# Nanobody designs against a bacterial cupin domain-containing protein

The starting design is a 123-residue nanobody (VHH) that sits against the strands of a bacterial cupin domain-containing protein.

Target sequence: SDGIEMKYLWDAETFLLRCQPGAIIPPHGHDLTEHLIVVSGDLLIDDMAFAVGDYHTMPPGTRHDNARTRGGCILFVQSRA

Starting nanobody: QVQLVETGGGLVQAGGSLRLSCAASGSIFGLFIHGWFRQAPGKEREFVATIVRSSSYTYYADSVKGRFTISRDNGKNMVYLQMHSLKPEDTAIYYCAALRIGRSPAFSDTIYWGQGTQVTVSS

The two are predicted to dock like this:
Amino acid sequence: SDGIEMKYLWDAETFLLRCQPGAIIPPHGHDLTEHLIVVSGDLLIDDMAFAVGDYHTMPPGTRHDNARTRGGCILFVQSRA
Amino acid sequence: QVQLVETGGGLVQAGGSLRLSCAASGSIFGLFIHGWFRQAPGKEREFVATIVRSSSYTYYADSVKGRFTISRDNGKNMVYLQMHSLKPEDTAIYYCAALRIGRSPAFSDTIYWGQGTQVTVSS
């Protein structure tokens, strides 16, 4: 996506997202619980704001259409049971 | 540039407890995410637990949930794995890992691994 870079870490289910200011973070499919931790910057999901150290857990098959960053962010993501 | 050293492994009877320690030294600035992994003979290395600096986030593999606890002491640059109710299938070399996160337009993050500590659980 525009302004979003992804890098896998120690396995295919663990990665970082680097998002430029103003980036819209699209939902992606997953069969496992997805854990999303704000490492740097800001993240807004619907009306909920997330700062550094905050995290959000999404059950399998769930999605949200309104995830974005105002100032840019780095997210640590794990998809695990 | 970063060294991770695991300690605390050993031989223990099933049902017993051990506490593993991971000491980080060297250029430790920017280490943000820590994890424990293990590798049993003849198997691939598997994820055990993760802890994120400056966060309440921890996460565990299903096989260890409720028995293992990951924690850290930021003042000592230590990460711990407290293991209870140990089973023979927990026998493995346990590795500590740490991730440095870069802040450049291109990711310049680095994953550091310890040399491992042996945990042997007798039945």

Numbering is sequential along each chain, with no antibody scheme applied. CDR1 meets target Val39 and Phe76, and CDR2 covers a patch including target His35, Ile37, Tyr55 and Gln78. CDR3 lies across target Glu5, Lys7, Leu9, Leu16 and Arg18, while the framework reaches target Trp10 and Arg80.

All structures and outcomes here come from computation, not experiment. Each design is built on and compared with the best so far, called the reference.

## p.Tyr57Leu + p.Ile101Phe

In CDR2, Tyr57 rests against target His35, Ile37 and Tyr55 and hydrogen-bonds to target Gln78. In CDR3, Ile101 meets target Leu16, Val39 and Ile74. In simulations, the variant is predicted to bind far less favorably than the reference and has no reliable placement. Leucine cannot make the hydrogen bond and phenylalanine may crowd its site, so either could be responsible.

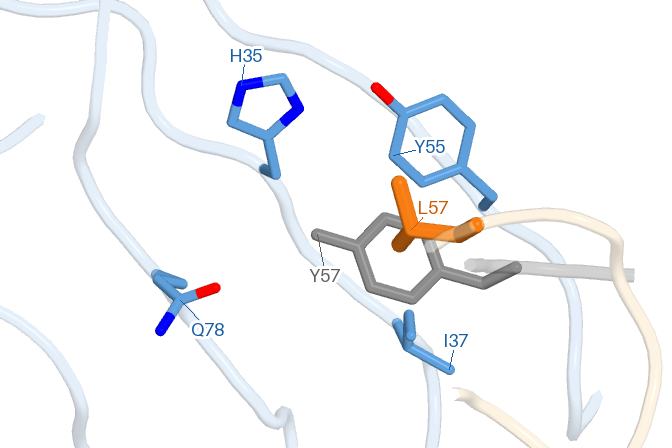
p.Tyr57Leu with target His35, Ile37, Tyr55 and Gln78; in close-ups the old side chain is gray, the new one orange and the target's residues blue. The close-ups each come from a single predicted structure, whose polar contacts are dashed; the text follows the consensus of the predictions, so the two can differ.

## p.Phe32Trp

Phe32 in CDR1 leans on target Val39. Predicted binding is impaired by this change. The model cannot place the variant with confidence, perhaps because the larger ring system does not fit beside that valine.

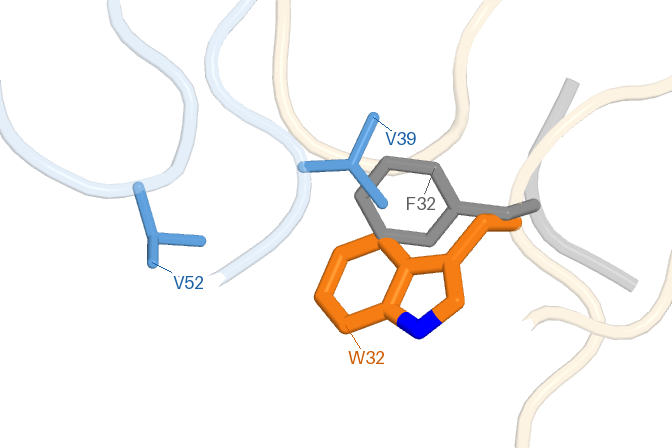
p.Phe32Trp with target Val39 and Val52.

## p.Phe32Val + p.Ile101Val

Binder Phe32 and Ile101 share target Val39, and Ile101 also reaches target Leu16 and Ile74. Adding these changes is expected to make binding tighter, and the design becomes the reference. Val32 keeps its contact, Val101 retains only target Ile74, and binder Tyr59 loses a hydrogen bond to the backbone of target Arg80. Contacts alone do not explain the gain, though smaller hydrophobic side chains may let the loops settle more easily.

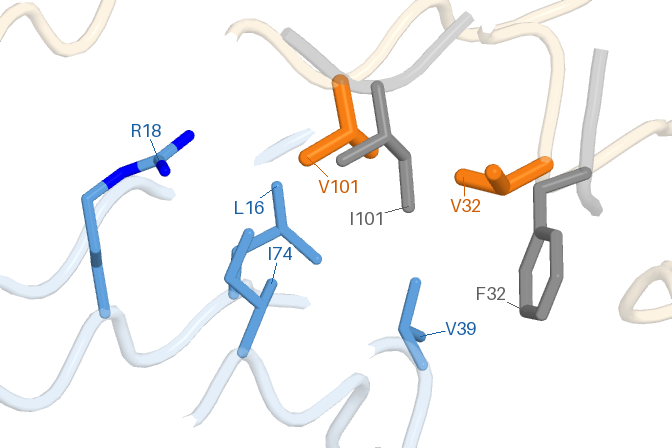
p.Phe32Val + p.Ile101Val with target Leu16, Arg18, Val39 and Ile74.

## p.Gly35Met + p.Tyr57Phe

Gly35 in CDR1 grazes target Trp10, and binder Tyr57 holds its patch around target Tyr55 and Gln78. Carrying both changes, the binder is predicted to interact far more weakly than the reference. No dependable binding mode emerges. Methionine adds bulk where there was no side chain, and phenylalanine removes a hydroxyl; this design cannot separate the two.

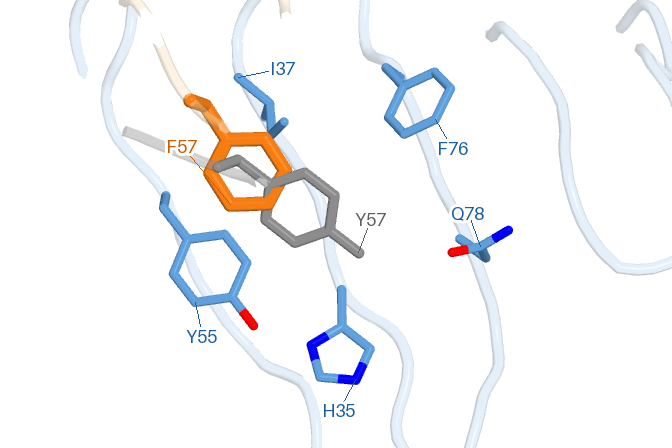
p.Tyr57Phe with target His35, Ile37, Tyr55, Phe76 and Gln78.

## p.Gly35Glu + p.Pro105Thr

Binder Gly35 only brushes target Trp10, as does CDR3's Pro105 with target Glu5. The simulated variant is predicted to bind much less favorably than the reference, and its position is uncertain. Glutamate may bury a charge near the tryptophan, or losing proline may loosen the loop.

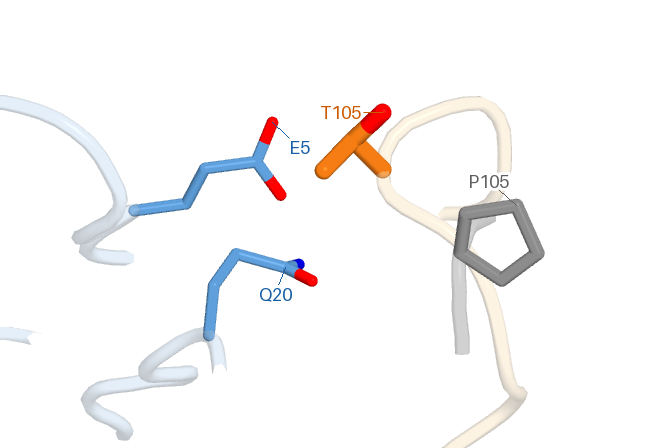
p.Pro105Thr with target Glu5 and Gln20, the variant overlaid on the earlier design's pose.

## p.Tyr57Arg + p.Phe107Leu

Binder Tyr57 lies on target His35, Ile37 and Tyr55, while Phe107 in CDR3 covers target Glu5, Lys7 and Arg18. Modelled binding is severely impaired, with no trustworthy arrangement of the complex. A flexible, charged arginine is plausibly a poor substitute for the tyrosine ring, but the leucine's share is not isolated.

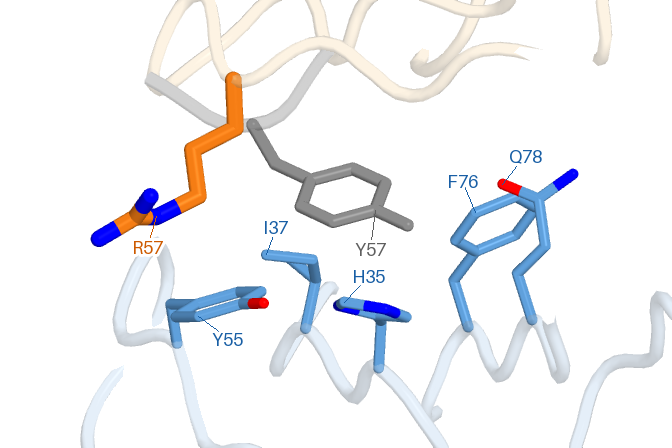
p.Tyr57Arg with target His35, Ile37, Tyr55, Phe76 and Gln78.

## p.Ser55Arg + p.Asp109Asn

Ser55 in CDR2 sits against target Gly53 and hydrogen-bonds to its backbone. Asp109 in CDR3 touches target Lys7 and Leu16, forming a backbone hydrogen bond with the former and a salt bridge with target Arg18. These changes are expected to make binding far weaker, and the model finds no convincing placement. Arginine may be too large for the serine's close approach, and asparagine gives up the salt bridge with little in return.

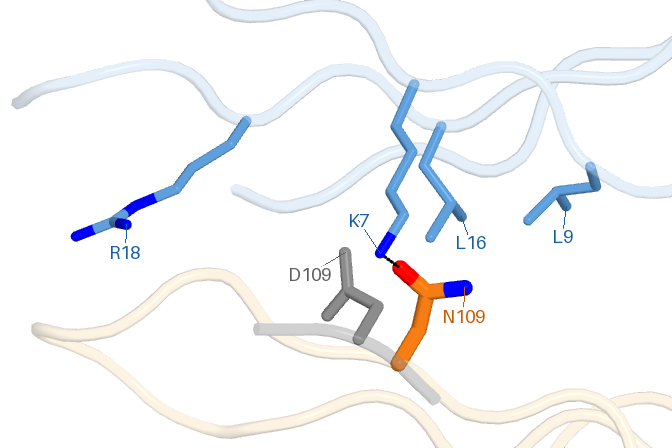
p.Asp109Asn with target Lys7, Leu9, Leu16 and Arg18.

## p.Tyr57Phe

Binder Tyr57 sets its ring against target His35, Ile37 and Tyr55 and hydrogen-bonds to target Gln78. With phenylalanine here, the computed interaction is far weaker than the reference's, and the binder has no assured position. Only the hydroxyl is removed, which suggests that this polar group matters. This change could by itself account for the earlier result alongside p.Gly35Met.

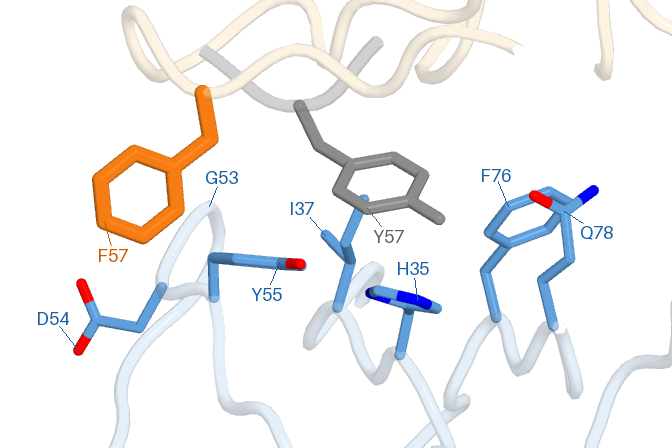
p.Tyr57Phe with target His35, Ile37, Gly53, Asp54, Tyr55, Phe76 and Gln78.

## p.Ile33Tyr + p.Thr50Phe

Ile33 in CDR1 and Thr50 in CDR2 both rest on target Trp10 and Phe76. In simulations, this variant is predicted to bind far less favorably than the reference and cannot be placed reliably. Two added rings probably overfill a space already lined by the target's aromatics.

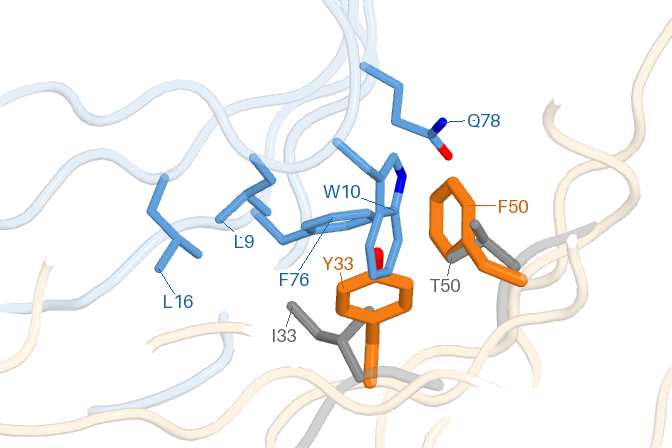
p.Ile33Tyr + p.Thr50Phe with target Leu9, Trp10, Leu16, Phe76 and Gln78, the variant overlaid on the earlier design's pose.

## p.Phe107Leu + p.Asp109Tyr

Binder Phe107 covers target Glu5, Lys7 and Arg18, and binder Asp109 meets target Lys7 and Leu16 while pairing with the charge of target Arg18. Predicted binding is improved, making this the new reference.

Leu107 extends its reach to target Met6, Leu16 and Leu17 and makes a backbone hydrogen bond with target Glu5. Tyr109 lies over target Lys7, Leu9 and Leu16 and hydrogen-bonds to the backbone of target Tyr8. A backbone hydrogen bond to target Arg18 passes from binder Gly102 to Pro105. Broader nonpolar contact seems to outweigh the lost salt bridge, although the credit belongs to the pair.

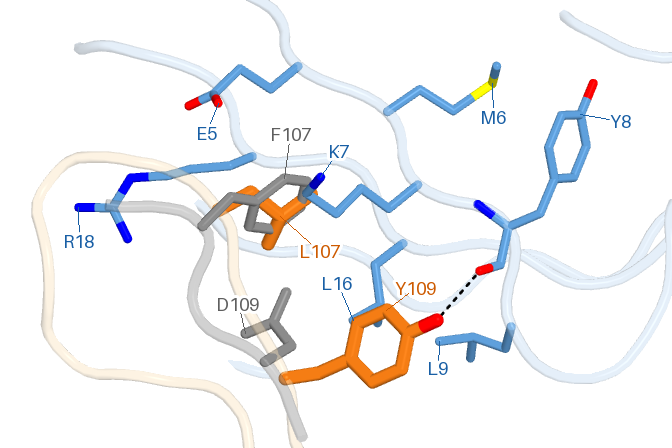
p.Phe107Leu + p.Asp109Tyr with target Glu5, Met6, Lys7, Tyr8, Leu9, Leu16 and Arg18.

## p.Tyr109Arg

Binder Tyr109 spans target Lys7, Leu9 and Leu16 and bonds to the backbone of target Tyr8. Arginine here is expected to make binding much weaker, and the model settles on no firm pose. The change removes the ring from the leucines and brings a positive charge near target Lys7 and Arg18, where repulsion is likely.

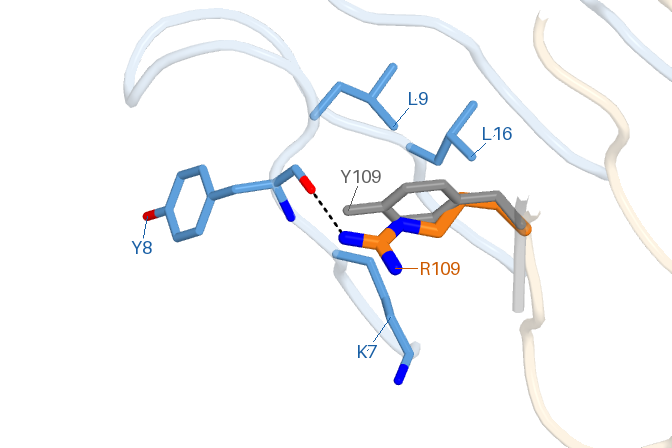
p.Tyr109Arg with target Lys7, Tyr8, Leu9 and Leu16.

## p.Tyr57Asn

Binder Tyr57 still joins target His35, Ile37, Tyr55 and Gln78. Carrying asparagine instead, the binder forms a weaker predicted interaction than the reference. Asn57 keeps only target Tyr55, apparently being too short to reach the rest. The contacts do not explain why this costs less than phenylalanine did on an earlier reference.

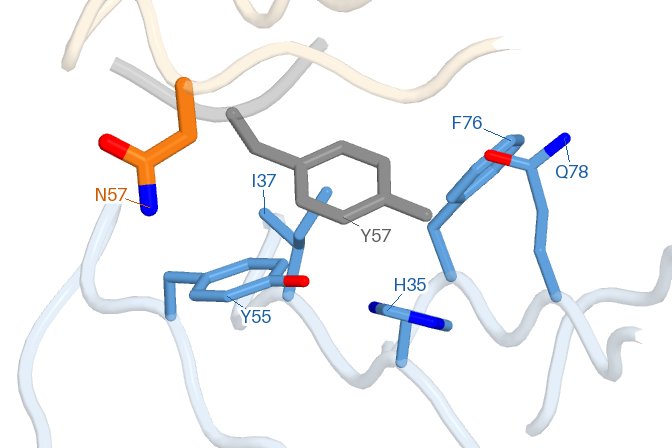
p.Tyr57Asn with target His35, Ile37, Tyr55, Phe76 and Gln78.

## p.Val32Arg + p.Tyr57Phe

Binder Val32 touches target Val39, and binder Tyr57 combines ring contacts with its bond to target Gln78. The simulated variant is predicted to bind far less favorably than the reference. Arg32 leaves the valine and just skims target Val52 and Gly53, while binder Ser55 loses its close fit against Gly53. Phe57 keeps the ring contacts but lacks the hydrogen bond, again pointing to the hydroxyl, though the arginine may add to the loss.

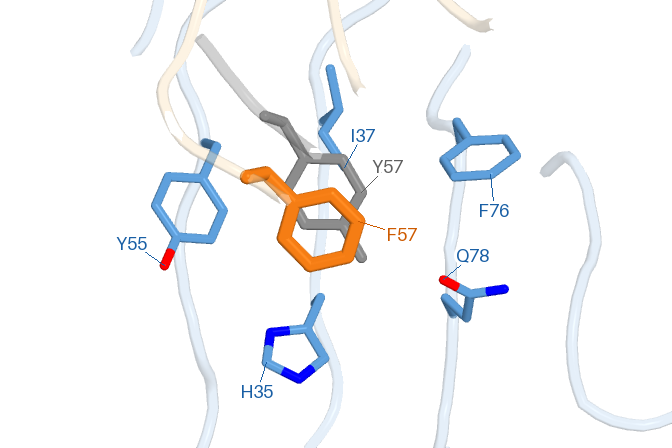
p.Tyr57Phe with target His35, Ile37, Tyr55, Phe76 and Gln78.

## p.Ser56Asp + p.Leu107Ile

Ser56 in CDR2 has faint contact with target Tyr55. Binder Leu107 lies across target Glu5 to Lys7 and Leu16 to Arg18. Computed binding is impaired. Asp56 makes no lasting contact, yet Ile107 keeps the leucine's partners and adds a backbone hydrogen bond with target Lys7, and binder Tyr57 gains a hydrogen bond to target His35. These contacts do not account for the decline.

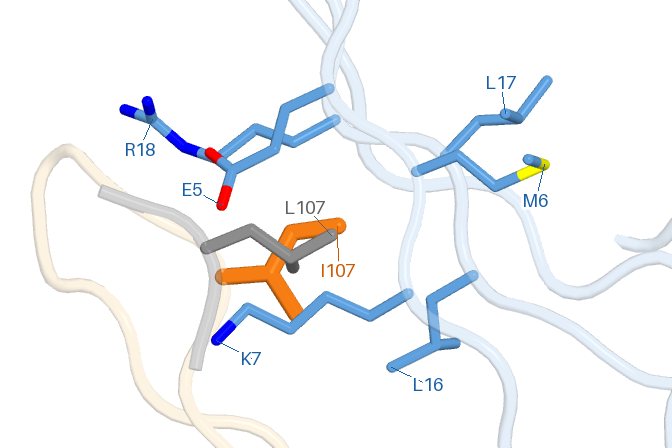
p.Leu107Ile with target Glu5, Met6, Lys7, Leu16, Leu17 and Arg18.

## p.Tyr59Glu + p.Leu107Lys

Tyr59 in CDR2 rests on target His35, Gln78 and Arg80, and binder Leu107 sits among residues that include target Lys7, Leu16 and Arg18. Together these changes are expected to make binding far weaker. The variant's placement is unresolved. Glutamate gives up a broad ring surface, and lysine may be repelled by the target's positive side chains.

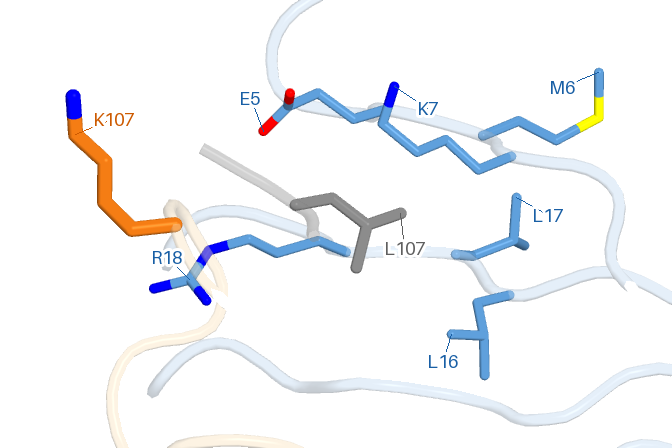
p.Leu107Lys with target Glu5, Met6, Lys7, Leu16, Leu17 and Arg18, the variant overlaid on the earlier design's pose.

## p.Thr50Val + p.Leu107Lys

Binder Thr50 meets target Trp10 and Phe76, while binder Leu107 bridges the strands carrying target Lys7 and Arg18. With both changes, the modelled interaction is far weaker than the reference's. Val50 keeps only Trp10, and Lys107 scarcely reaches Arg18. Binder Pro105 picks up target Gly72, but binder Ser55, Tyr59 and Leu99 all lose contacts. Such scattered losses suggest the whole binder shifts, possibly driven by the lysine, which is never tested alone.

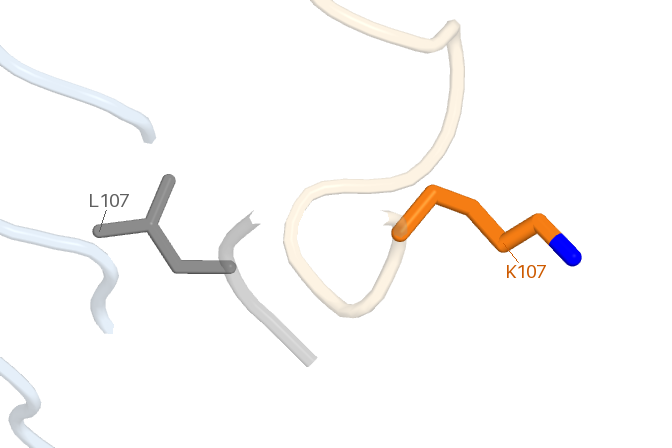
p.Leu107Lys, with the old binder overlaid on the new pose and no target residue near enough to draw.

## p.Ser104Gly

Ser104 in CDR3 makes a backbone hydrogen bond with target Arg18. In simulations, the variant is predicted to bind more favorably than the reference and replaces it. Gly104 keeps that bond, which needs no side chain, and binder Ile111 gains contact with target Trp10. Glycine's backbone freedom may let the loop seat better.

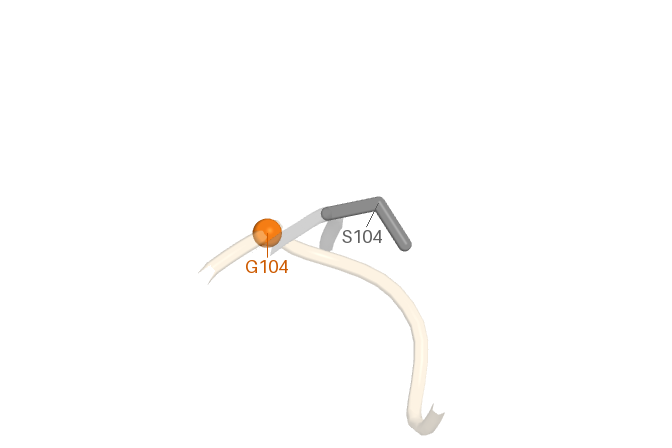
p.Ser104Gly, with no target residue near enough to draw.

## The best design and what the target favors

The best design carries p.Phe32Val + p.Ile101Val + p.Ser104Gly + p.Phe107Leu + p.Asp109Tyr. It is predicted to bind far better than the start, with moderate confidence in the modelled interface.

Final nanobody: QVQLVETGGGLVQAGGSLRLSCAASGSIFGLVIHGWFRQAPGKEREFVATIVRSSSYTYYADSVKGRFTISRDNGKNMVYLQMHSLKPEDTAIYYCAALRVGRGPALSYTIYWGQGTQVTVSS

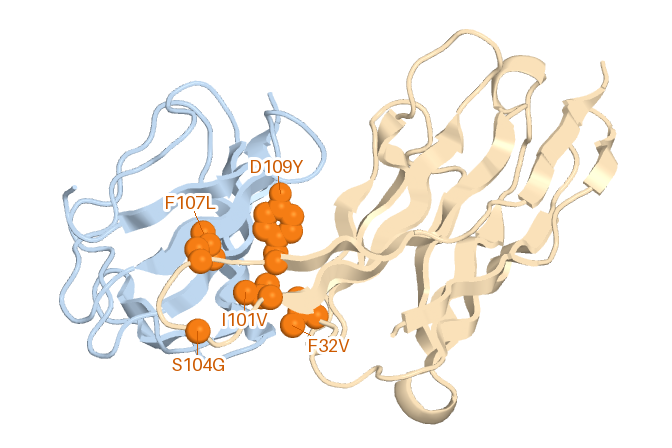
The whole final complex, with the target pale blue, the binder pale orange and side chains that differ from the start as orange spheres.

In CDR2, the predictions favor tyrosine at binder position 57, with its ring on target His35, Ile37 and Tyr55 and a hydrogen bond to target Gln78. Every design that replaces it fares worse. Binder Thr50, Ser55 and Tyr59 support this patch, and framework Asp62 forms a salt bridge with target Arg80.

In CDR3, they favor leucine at 107 together with tyrosine at 109, covering the surface around target Lys7, Leu9 and Leu16. Glycine suits position 104, where the loop holds target Arg18 through its backbone. Near target Val39, compact valines at binder positions 32 and 101 are favored as a pair.

The predictions disfavor positive charge at binder position 109 and probably 107, and a larger ring at 32. Added bulk at 33, 35, 50, 55 or 101 also looks risky, although that evidence comes only from combined changes.